# Reshaping a minibinder against an HxlR-type helix-turn-helix protein

A bulky tryptophan stood out at a site otherwise rich in leucines and valines. It belonged to the target, an HTH hxlR-type domain-containing protein from Gammaproteobacteria, and the binder was an 88-residue helical miniprotein.

Target sequence: MDLVLIIVWQLSQGSATFRELQQRCEKISPSLLNTRLKELKALKLVESTPNGYQLTVTGQALFSIVAPLEEWSYKWASQIKKDNV

Starting binder: NEESEESSNNLFPFFEIILAIILSALKEIFARKKRAEDEGDDEEEEEAAEAVVDAKVREIRELAKRSGVDASEIVERVKDFLYSIVRQ

Here is the predicted structure of the unmutated complex.
């Protein structure tokens, strides 16, 4: 499970502080989260603000591309669950 | 196509792989922009960056085909997105 994917999805819902991201990403060590946030900032996908981290315009564009894939996963999971119940 | 749906765990790796391909492309694009800035080879580095985009888009297209996912719209959006970054 790629932490970068999780971070992008969480920030698509709104800005989040480091502590909020840790809580939402229950399996994350602080040093790994920090490293990944630095990588995303270097790629111009994430920025720091006084209210926490948020997606840049570029990061939002990336999310809009990958969001349909996430929705497909939900629809598939929902269909499998209904068919198997 | 319910057998494909029972293999839905493959969709999360598929999604993660696509994102990894896009991030890899971004890393190469920004590295080439830095080289062009430092060495003044803007045209050569831009052409090389466009070739990287084409190769990465092809990787995603092949992945989608193997996975049985219709990703033609997503592939086109990825291409447009990466090209826009190259040409900034």
């Amino acid at each position: 499970m790629d932490l970068v994917l999780i971070i992008v999805w969480q920030l698509s819902q709104g800005s989040a502080t480091f502590r909020e991201l840790q809580q939402r990403c229950e399996k994350i060590s602080p040093s790994l989260l920090n490293t990944r946030l630095k990588e995303l900032k270097a790629l111009k996908l994430v920025e720091s603000t006084p209210n926490g981290y948020q997606l840049t315009v570029t990061g939002q564009a990336l999310f809009s591309i990958v969001a349909p894939l996430e929705e497909w996963s939900y629809k598939w999971a929902s269909q499998i669950k209904k068919d198997n119940v | 196509n319910e057998e494909s749906e029972e293999s839905s765990n493959n969709l999360f790796p598929f999604f993660e792989i696509i994102l990894a391909i896009i991030l890899s492309a971004l890393k190469e694009i920004f590295a080439r922009k830095k080289r062009a800035e430092d060495e003044g080879d803007d045209e050569e580095e831009e052409e090389a960056a466009e070739a990287v985009v084409d190769a990465k888009v092809r990787e995603i297209r092949e992945l989608a085909k193997r996975s049985g996912v219709d990703a033609s719209e997503i592939v086109e959006r990825v291409k447009d997105f990466l090209y826009s970054i190259v040409r900034q």

Every structure and binding outcome here was computed, and none was measured. Swaps always refer to the binder, and the target's residues are labelled as such. Each mutant was built on and compared with the working design, the best one up to that point.

## Mutant 1

L11N/F12Q/L26W/I85L was predicted to bind far more loosely than the starting design. Originally, L11 lay against target W76, L26 against target L45 and I85 against target T58. The mutant could not be placed reliably on the target, so its contacts offered no explanation.

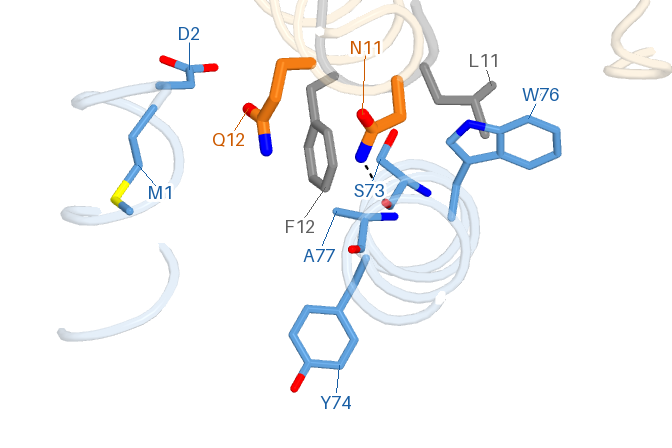
L11N and F12Q near target M1, S73 and W76, with old side chains gray, new ones orange and target residues blue. Here and below, any dashes link polar atoms that lie close in one sampled model; the description keeps to bonds found in a majority of the models.

## Mutant 2

With F12Q/F15V/S67R/K79R included, the binder was expected to outbind the working design, and all four swaps were kept. F15 had covered target L5, V66 and L69, whereas V15 met only L69. Q12 newly grazed target M1 and S73, and neither arginine found a lasting partner. A smaller side chain at 15 may have let the first helix sit more comfortably, though that swap was not isolated.

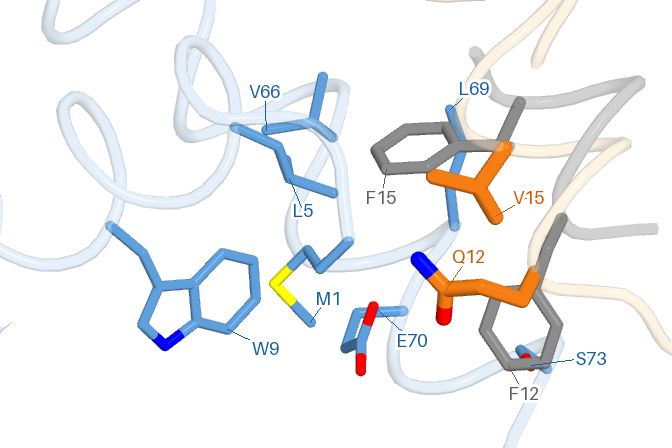
F15V and F12Q with target M1, L5, V66, L69 and S73.

## Mutant 3

In silico, the affinity of E3N/K27S was on par with the working design, which stayed. Position 3 was outside the interface. K27 had rested on target L43, which the short serine only brushed, suggesting that this contact was dispensable.

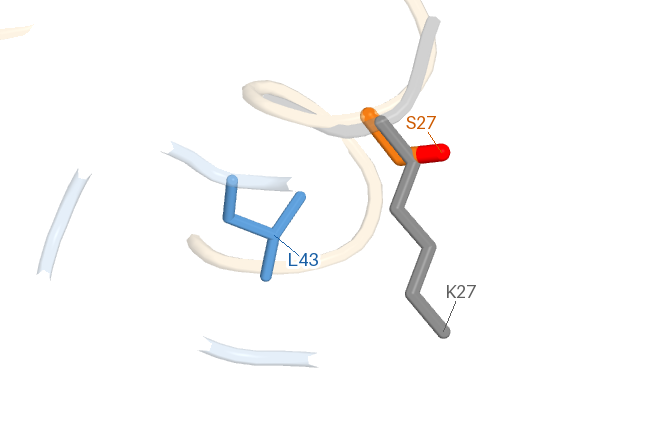
K27S beside target L43.

## Mutant 4

L26A/D70E/V78S/I85V came out as likely looser in the prediction and was dropped. Alanine lost the leucine's contact with target L45, a plausible cost on a greasy surface. Positions 78 and 85 kept their faint contacts, and 70 still had none. I22 moved from target L62 to I65, and a new hydrogen bond from Q88 to target T58 did not rescue the mutant.

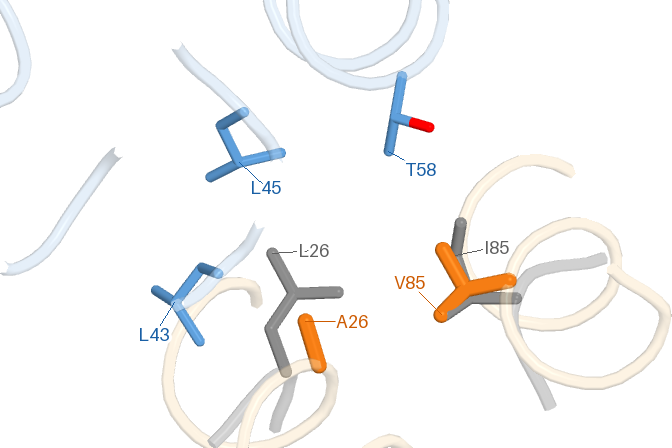
L26A and I85V with target L43, L45 and T58.

## Mutant 5

Carrying E2N/S4L/F14L/I60L, the binder was predicted to track the working design closely, so nothing was adopted. Of the new residues, only L14 reached the target, settling against W76. The binder's D70 also gained a backbone hydrogen bond to that tryptophan, with no evident net benefit.

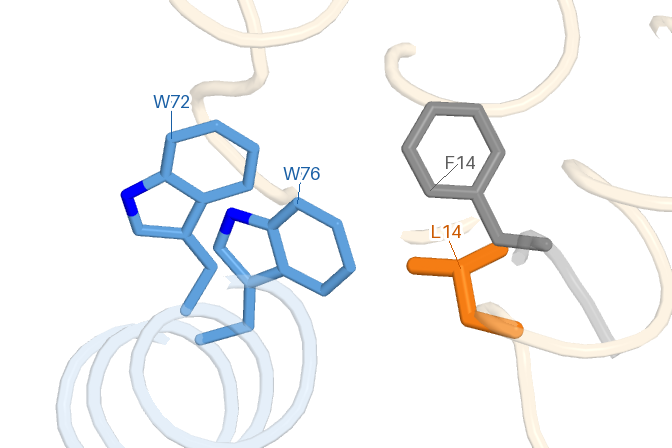
F14L near target W72 and W76.

## Mutant 6

Computed affinity declined for K27M/I74K/R77E/F81W, and it was set aside. R77 had hydrogen-bonded to the backbone of target S64 and leaned on I65. Glutamate, which cannot donate that bond, lost both contacts. Position 74 traded target L69 and W72 for P68, while M27 and W81 kept their predecessors' partners. The changes at 74 and 77 were therefore the likelier culprits.

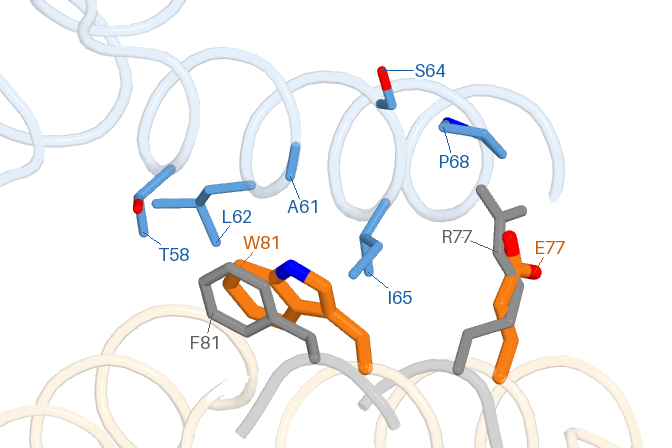
F81W and R77E with target T58, A61, L62, S64 and I65.

## Mutant 7

L11P/I74T was modelled as a tighter binder and became the working design. Proline kept the leucine's contact with target S73, and threonine stayed on target L69 while giving up W72. Proline may have stiffened the loop ahead of the first helix, but the contacts alone did not explain the gain.

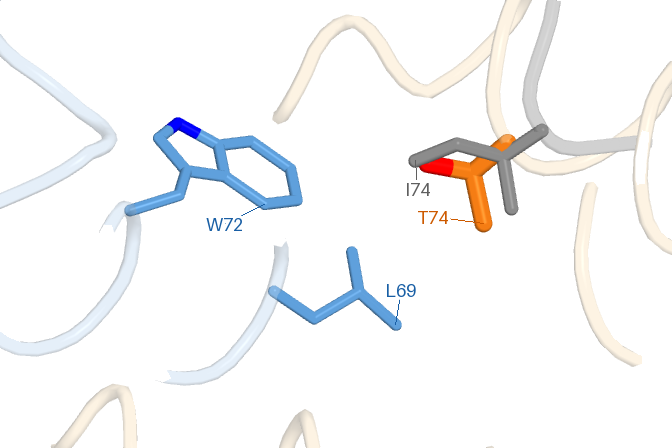
I74T beside target L69 and W72.

## Mutant 8

With S24D/F30L in place, binding was expected to match the working design, which was retained. F30 had spanned target L43 and K44, whereas leucine held only L43. Position 24 had no lasting contact either way. An aromatic ring seemed optional at 30.

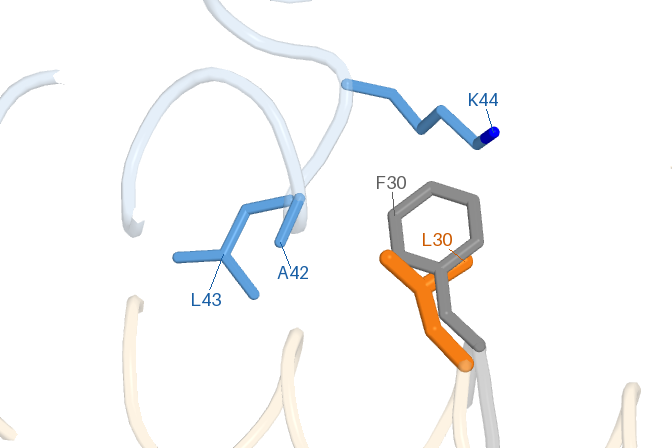
F30L beside target A42, L43 and K44.

## Mutant 9

In silico, K27S/F30L bound about as well as the working design and was not kept. S27 only skimmed target L43, and L30 stayed on it but let go of K44. Elsewhere, P11 gained target W76 and L23 lost target V4. This end of the interface apparently tolerated two trimmed side chains at once.

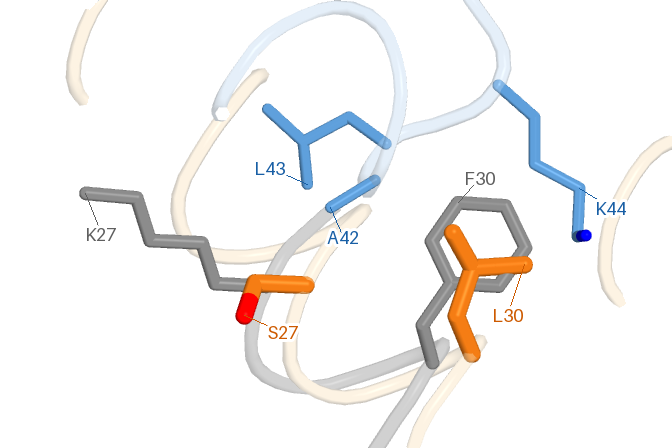
F30L and K27S with target A42, L43 and K44.

## Mutant 10

F14W/V78Y was predicted to be far looser and was discarded. Both positions had made only glancing contacts. Now W14 pressed on target L69 and W72, while Y78 lay on target I65 and L69 and hydrogen-bonded to the I65 backbone. However, E16 lost its packing on target D2, and L19 lost target V4 and L62. The extra bulk around L69 may have levered the first helix out of its seat.

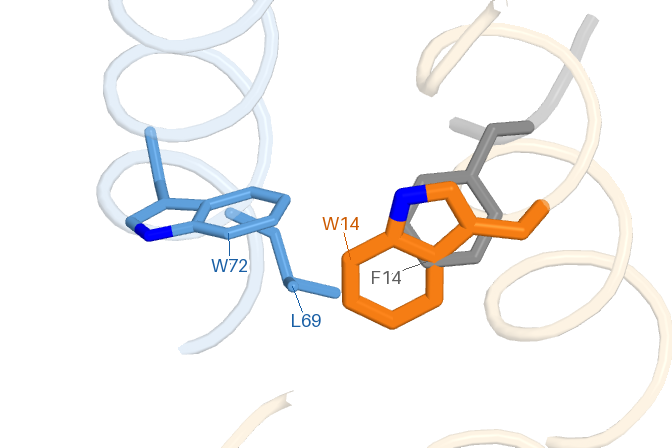
F14W beside target L69 and W72.

## Mutant 11

With P11T/Q12E/L23D/F81L, the binder was expected to underperform the working design, which stood. L23 had covered target V4, but aspartate put a negative charge beside the target's acidic D2. L81 kept target L62 and I65 but lost T58 and A61, and positions 11 and 12 disengaged. The binder shifted, breaking E16's hydrogen bond to the target D2 backbone and bringing K27 near the like-charged target R36. Repulsion and thinner packing probably both contributed.

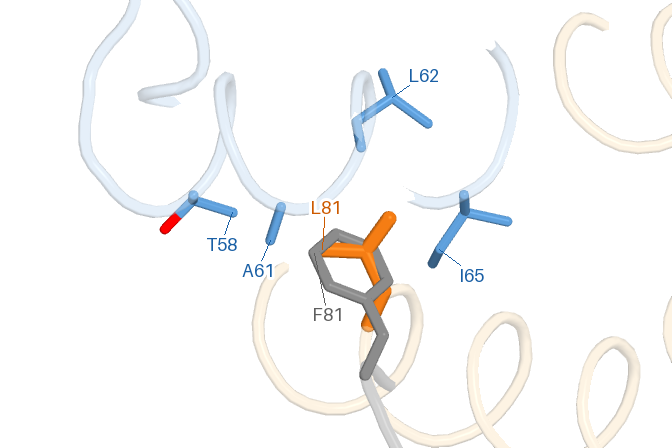
F81L with target T58, A61, L62 and I65.

## Mutant 12

Modelled affinity fell for I18T/R77Y/F81Y/I85L, so it went no further. The more polar T18 lost the isoleucine's contact with target L69. Y77 stayed on target I65 but lacked arginine's hydrogen bonds to S64. Those losses seemingly outweighed a new bond from Y81 to the target T58 backbone and closer packing of L85 on T58.

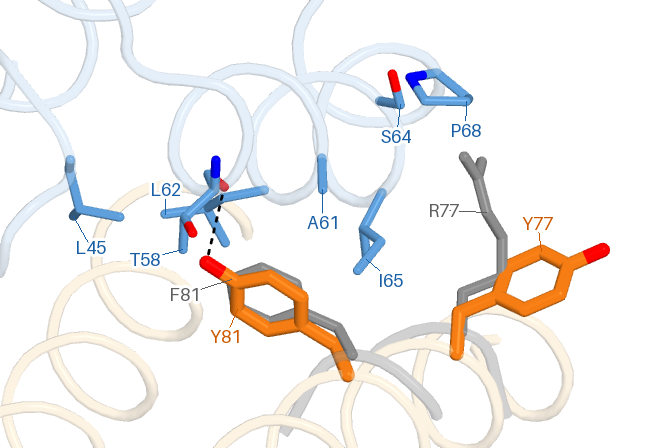
F81Y and R77Y with target T58, A61, L62, S64 and I65.

## Mutant 13

E16D/L19F was predicted to bind on par with the working design and was left behind. The shorter aspartate lost the hydrogen bond to the target D2 backbone. Phenylalanine kept the leucine's partners, target V4, L5 and L62, and added V66. The effects may have cancelled, or both may have been small.

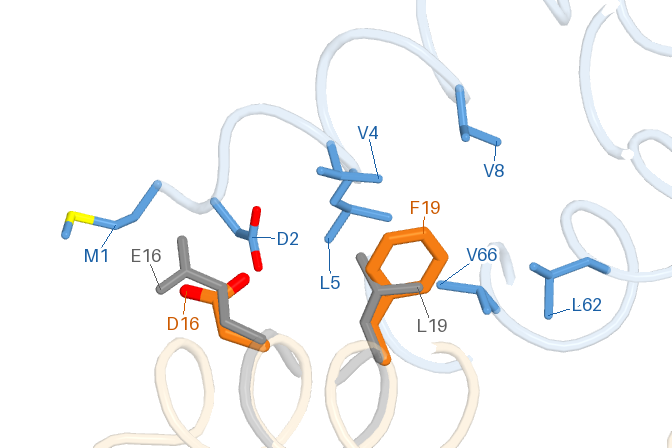
L19F and E16D with target D2, V4, L5, L62 and V66.

## Mutant 14

Given Q12M/L26F, the binder was expected to trail the working design, and the pair was dropped. M12 brushed target L5 instead of M1 and S73. F26 reached beyond target L45 to L43 and T58, and V15 gained target L5, but L23 lost target V4. With tryptophan and alanine at 26 also in poorer mutants, leucine looked a good size, though none of these swaps came alone.

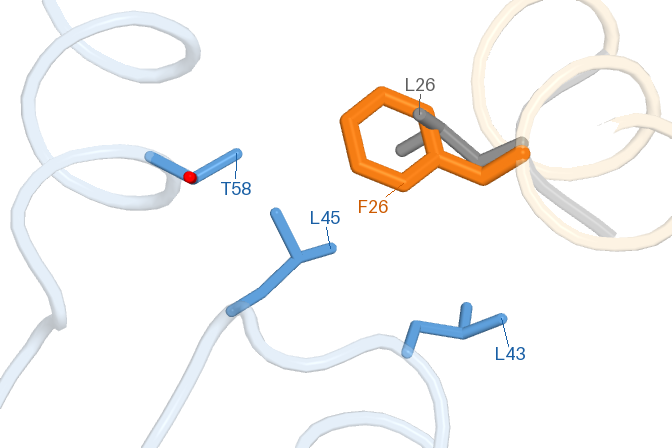
L26F with target L43, L45 and T58.

## Mutant 15

In silico, K27Y/F30L was level with the working design, which remained. Tyrosine took over the lysine's contact with target L43, and this time L30 kept both target L43 and K44. A ring at 27 offered no apparent advantage.

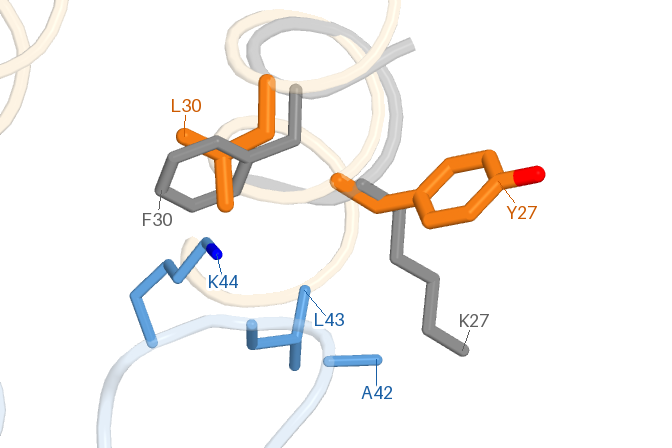
F30L and K27Y with target A42, L43 and K44.

## Mutant 16

D70Q/F81Y gave essentially unchanged predicted binding and was not adopted. Position 70 stayed off the target. Y81 preserved the phenylalanine's contacts and again hydrogen-bonded to the target T58 backbone, while L19 lost target L62. Tyrosine thus seemed tolerated, pointing to the other swaps as the trouble in mutant 12.

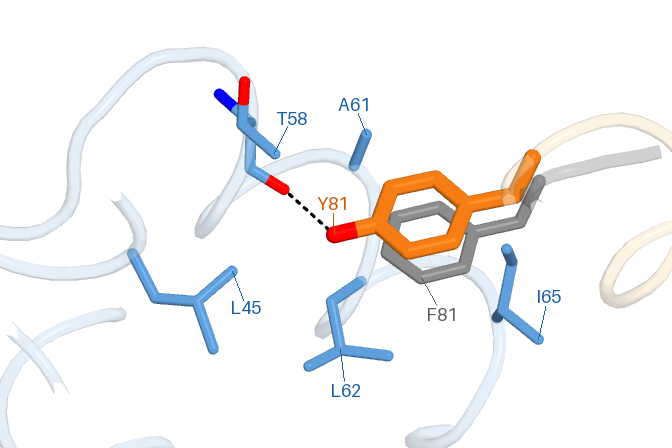
F81Y with target T58, A61, L62 and I65.

## Mutant 17

With I18V/K27R included, the binder was predicted to outbind the working design, and replaced it. Valine stayed on target L69 and arginine on target L43, but the binder shifted, bringing F14 onto target L69 and V15 onto V66. Unlike threonine, valine trimmed position 18 while keeping it fully hydrophobic, which may have allowed a closer fit. The two swaps could not be separated.

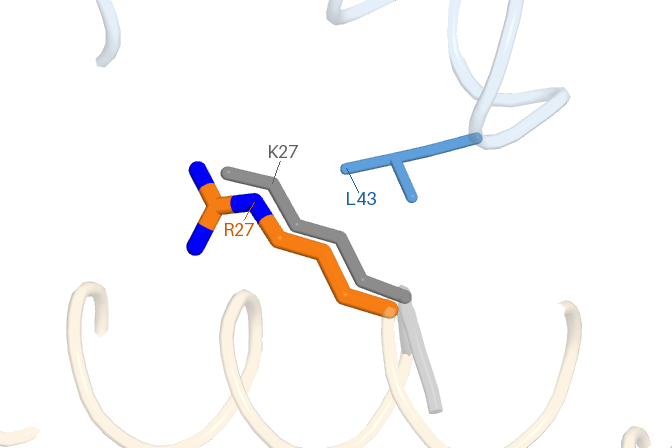
K27R beside target L43.

## Mutant 18

Computed affinity dropped steeply for N9W/F14M/I22F/R77H, and it was rejected. M14 gave up the phenylalanine's hold on target W72 and scarcely reached L69, while H77 lost the hydrogen bonds to target S64. W9 gained target I80, and F22 added target I65 to L62. However, the binder shifted, with L23 leaving target V4 and F81 leaving target L62, perhaps crowded out by the new ring at 22.

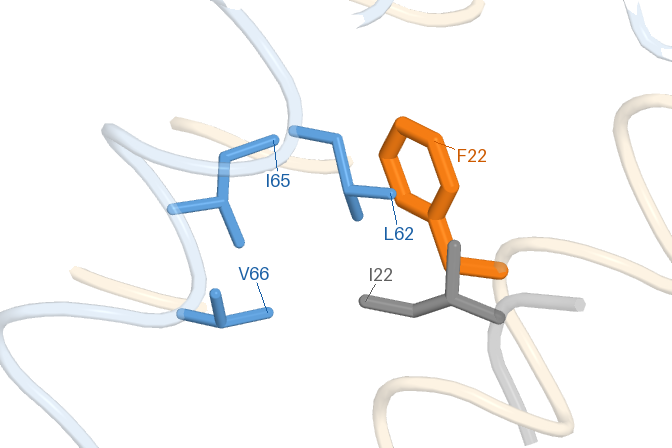
I22F with target L62, I65 and V66.

## The final design and what this target wants

The best design overall was mutant 17, carrying L11P/F12Q/F15V/I18V/K27R/S67R/I74T/K79R. It had a confidently modelled interface and was predicted to bind far better than the start.

Final binder: NEESEESSNNPQPFVEIVLAIILSALREIFARKKRAEDEGDDEEEEEAAEAVVDAKVREIRELAKRRGVDASETVERVRDFLYSIVRQ

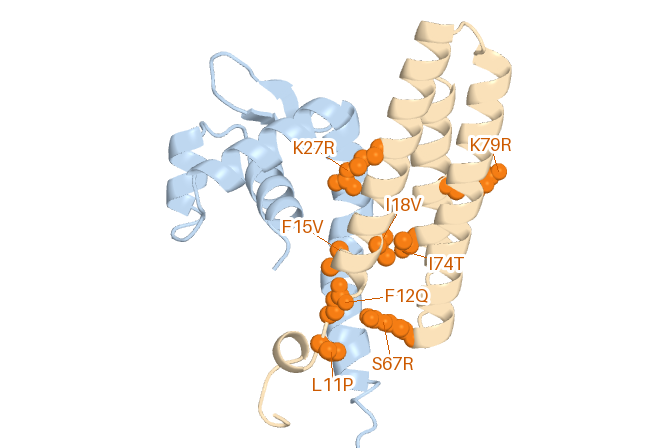
The final complex, with the target pale blue, the binder pale orange and side chains that differ from the start as orange spheres.

The predictions favored a snug hydrophobic interface built from the binder's first and third helices. Around target L69, they preferred compact residues, V15, V18 and T74, with F14 reaching across to target W72. Along the first helix, L19, I22 and L23 covered target V4, L5 and L62, and a mid-sized leucine at 26 suited target L43 and L45.

On the third helix, the models favored phenylalanine or tyrosine at 81, spanning target T58, A61, L62 and I65. They also favored arginine at 77 for its hydrogen bonds to target S64, since every mutant replacing it fared worse. Positions 27 and 30, over target L43, were more forgiving.

The predictions argued against an acid at 23 near target D2, polar residues at 18, and added bulk at 14, 22, 26 or 78. Because swaps always came in groups, these preferences remained inferences. Still, extra contacts repeatedly failed to help when established ones were lost, and every predicted improvement included a smaller side chain facing target L69.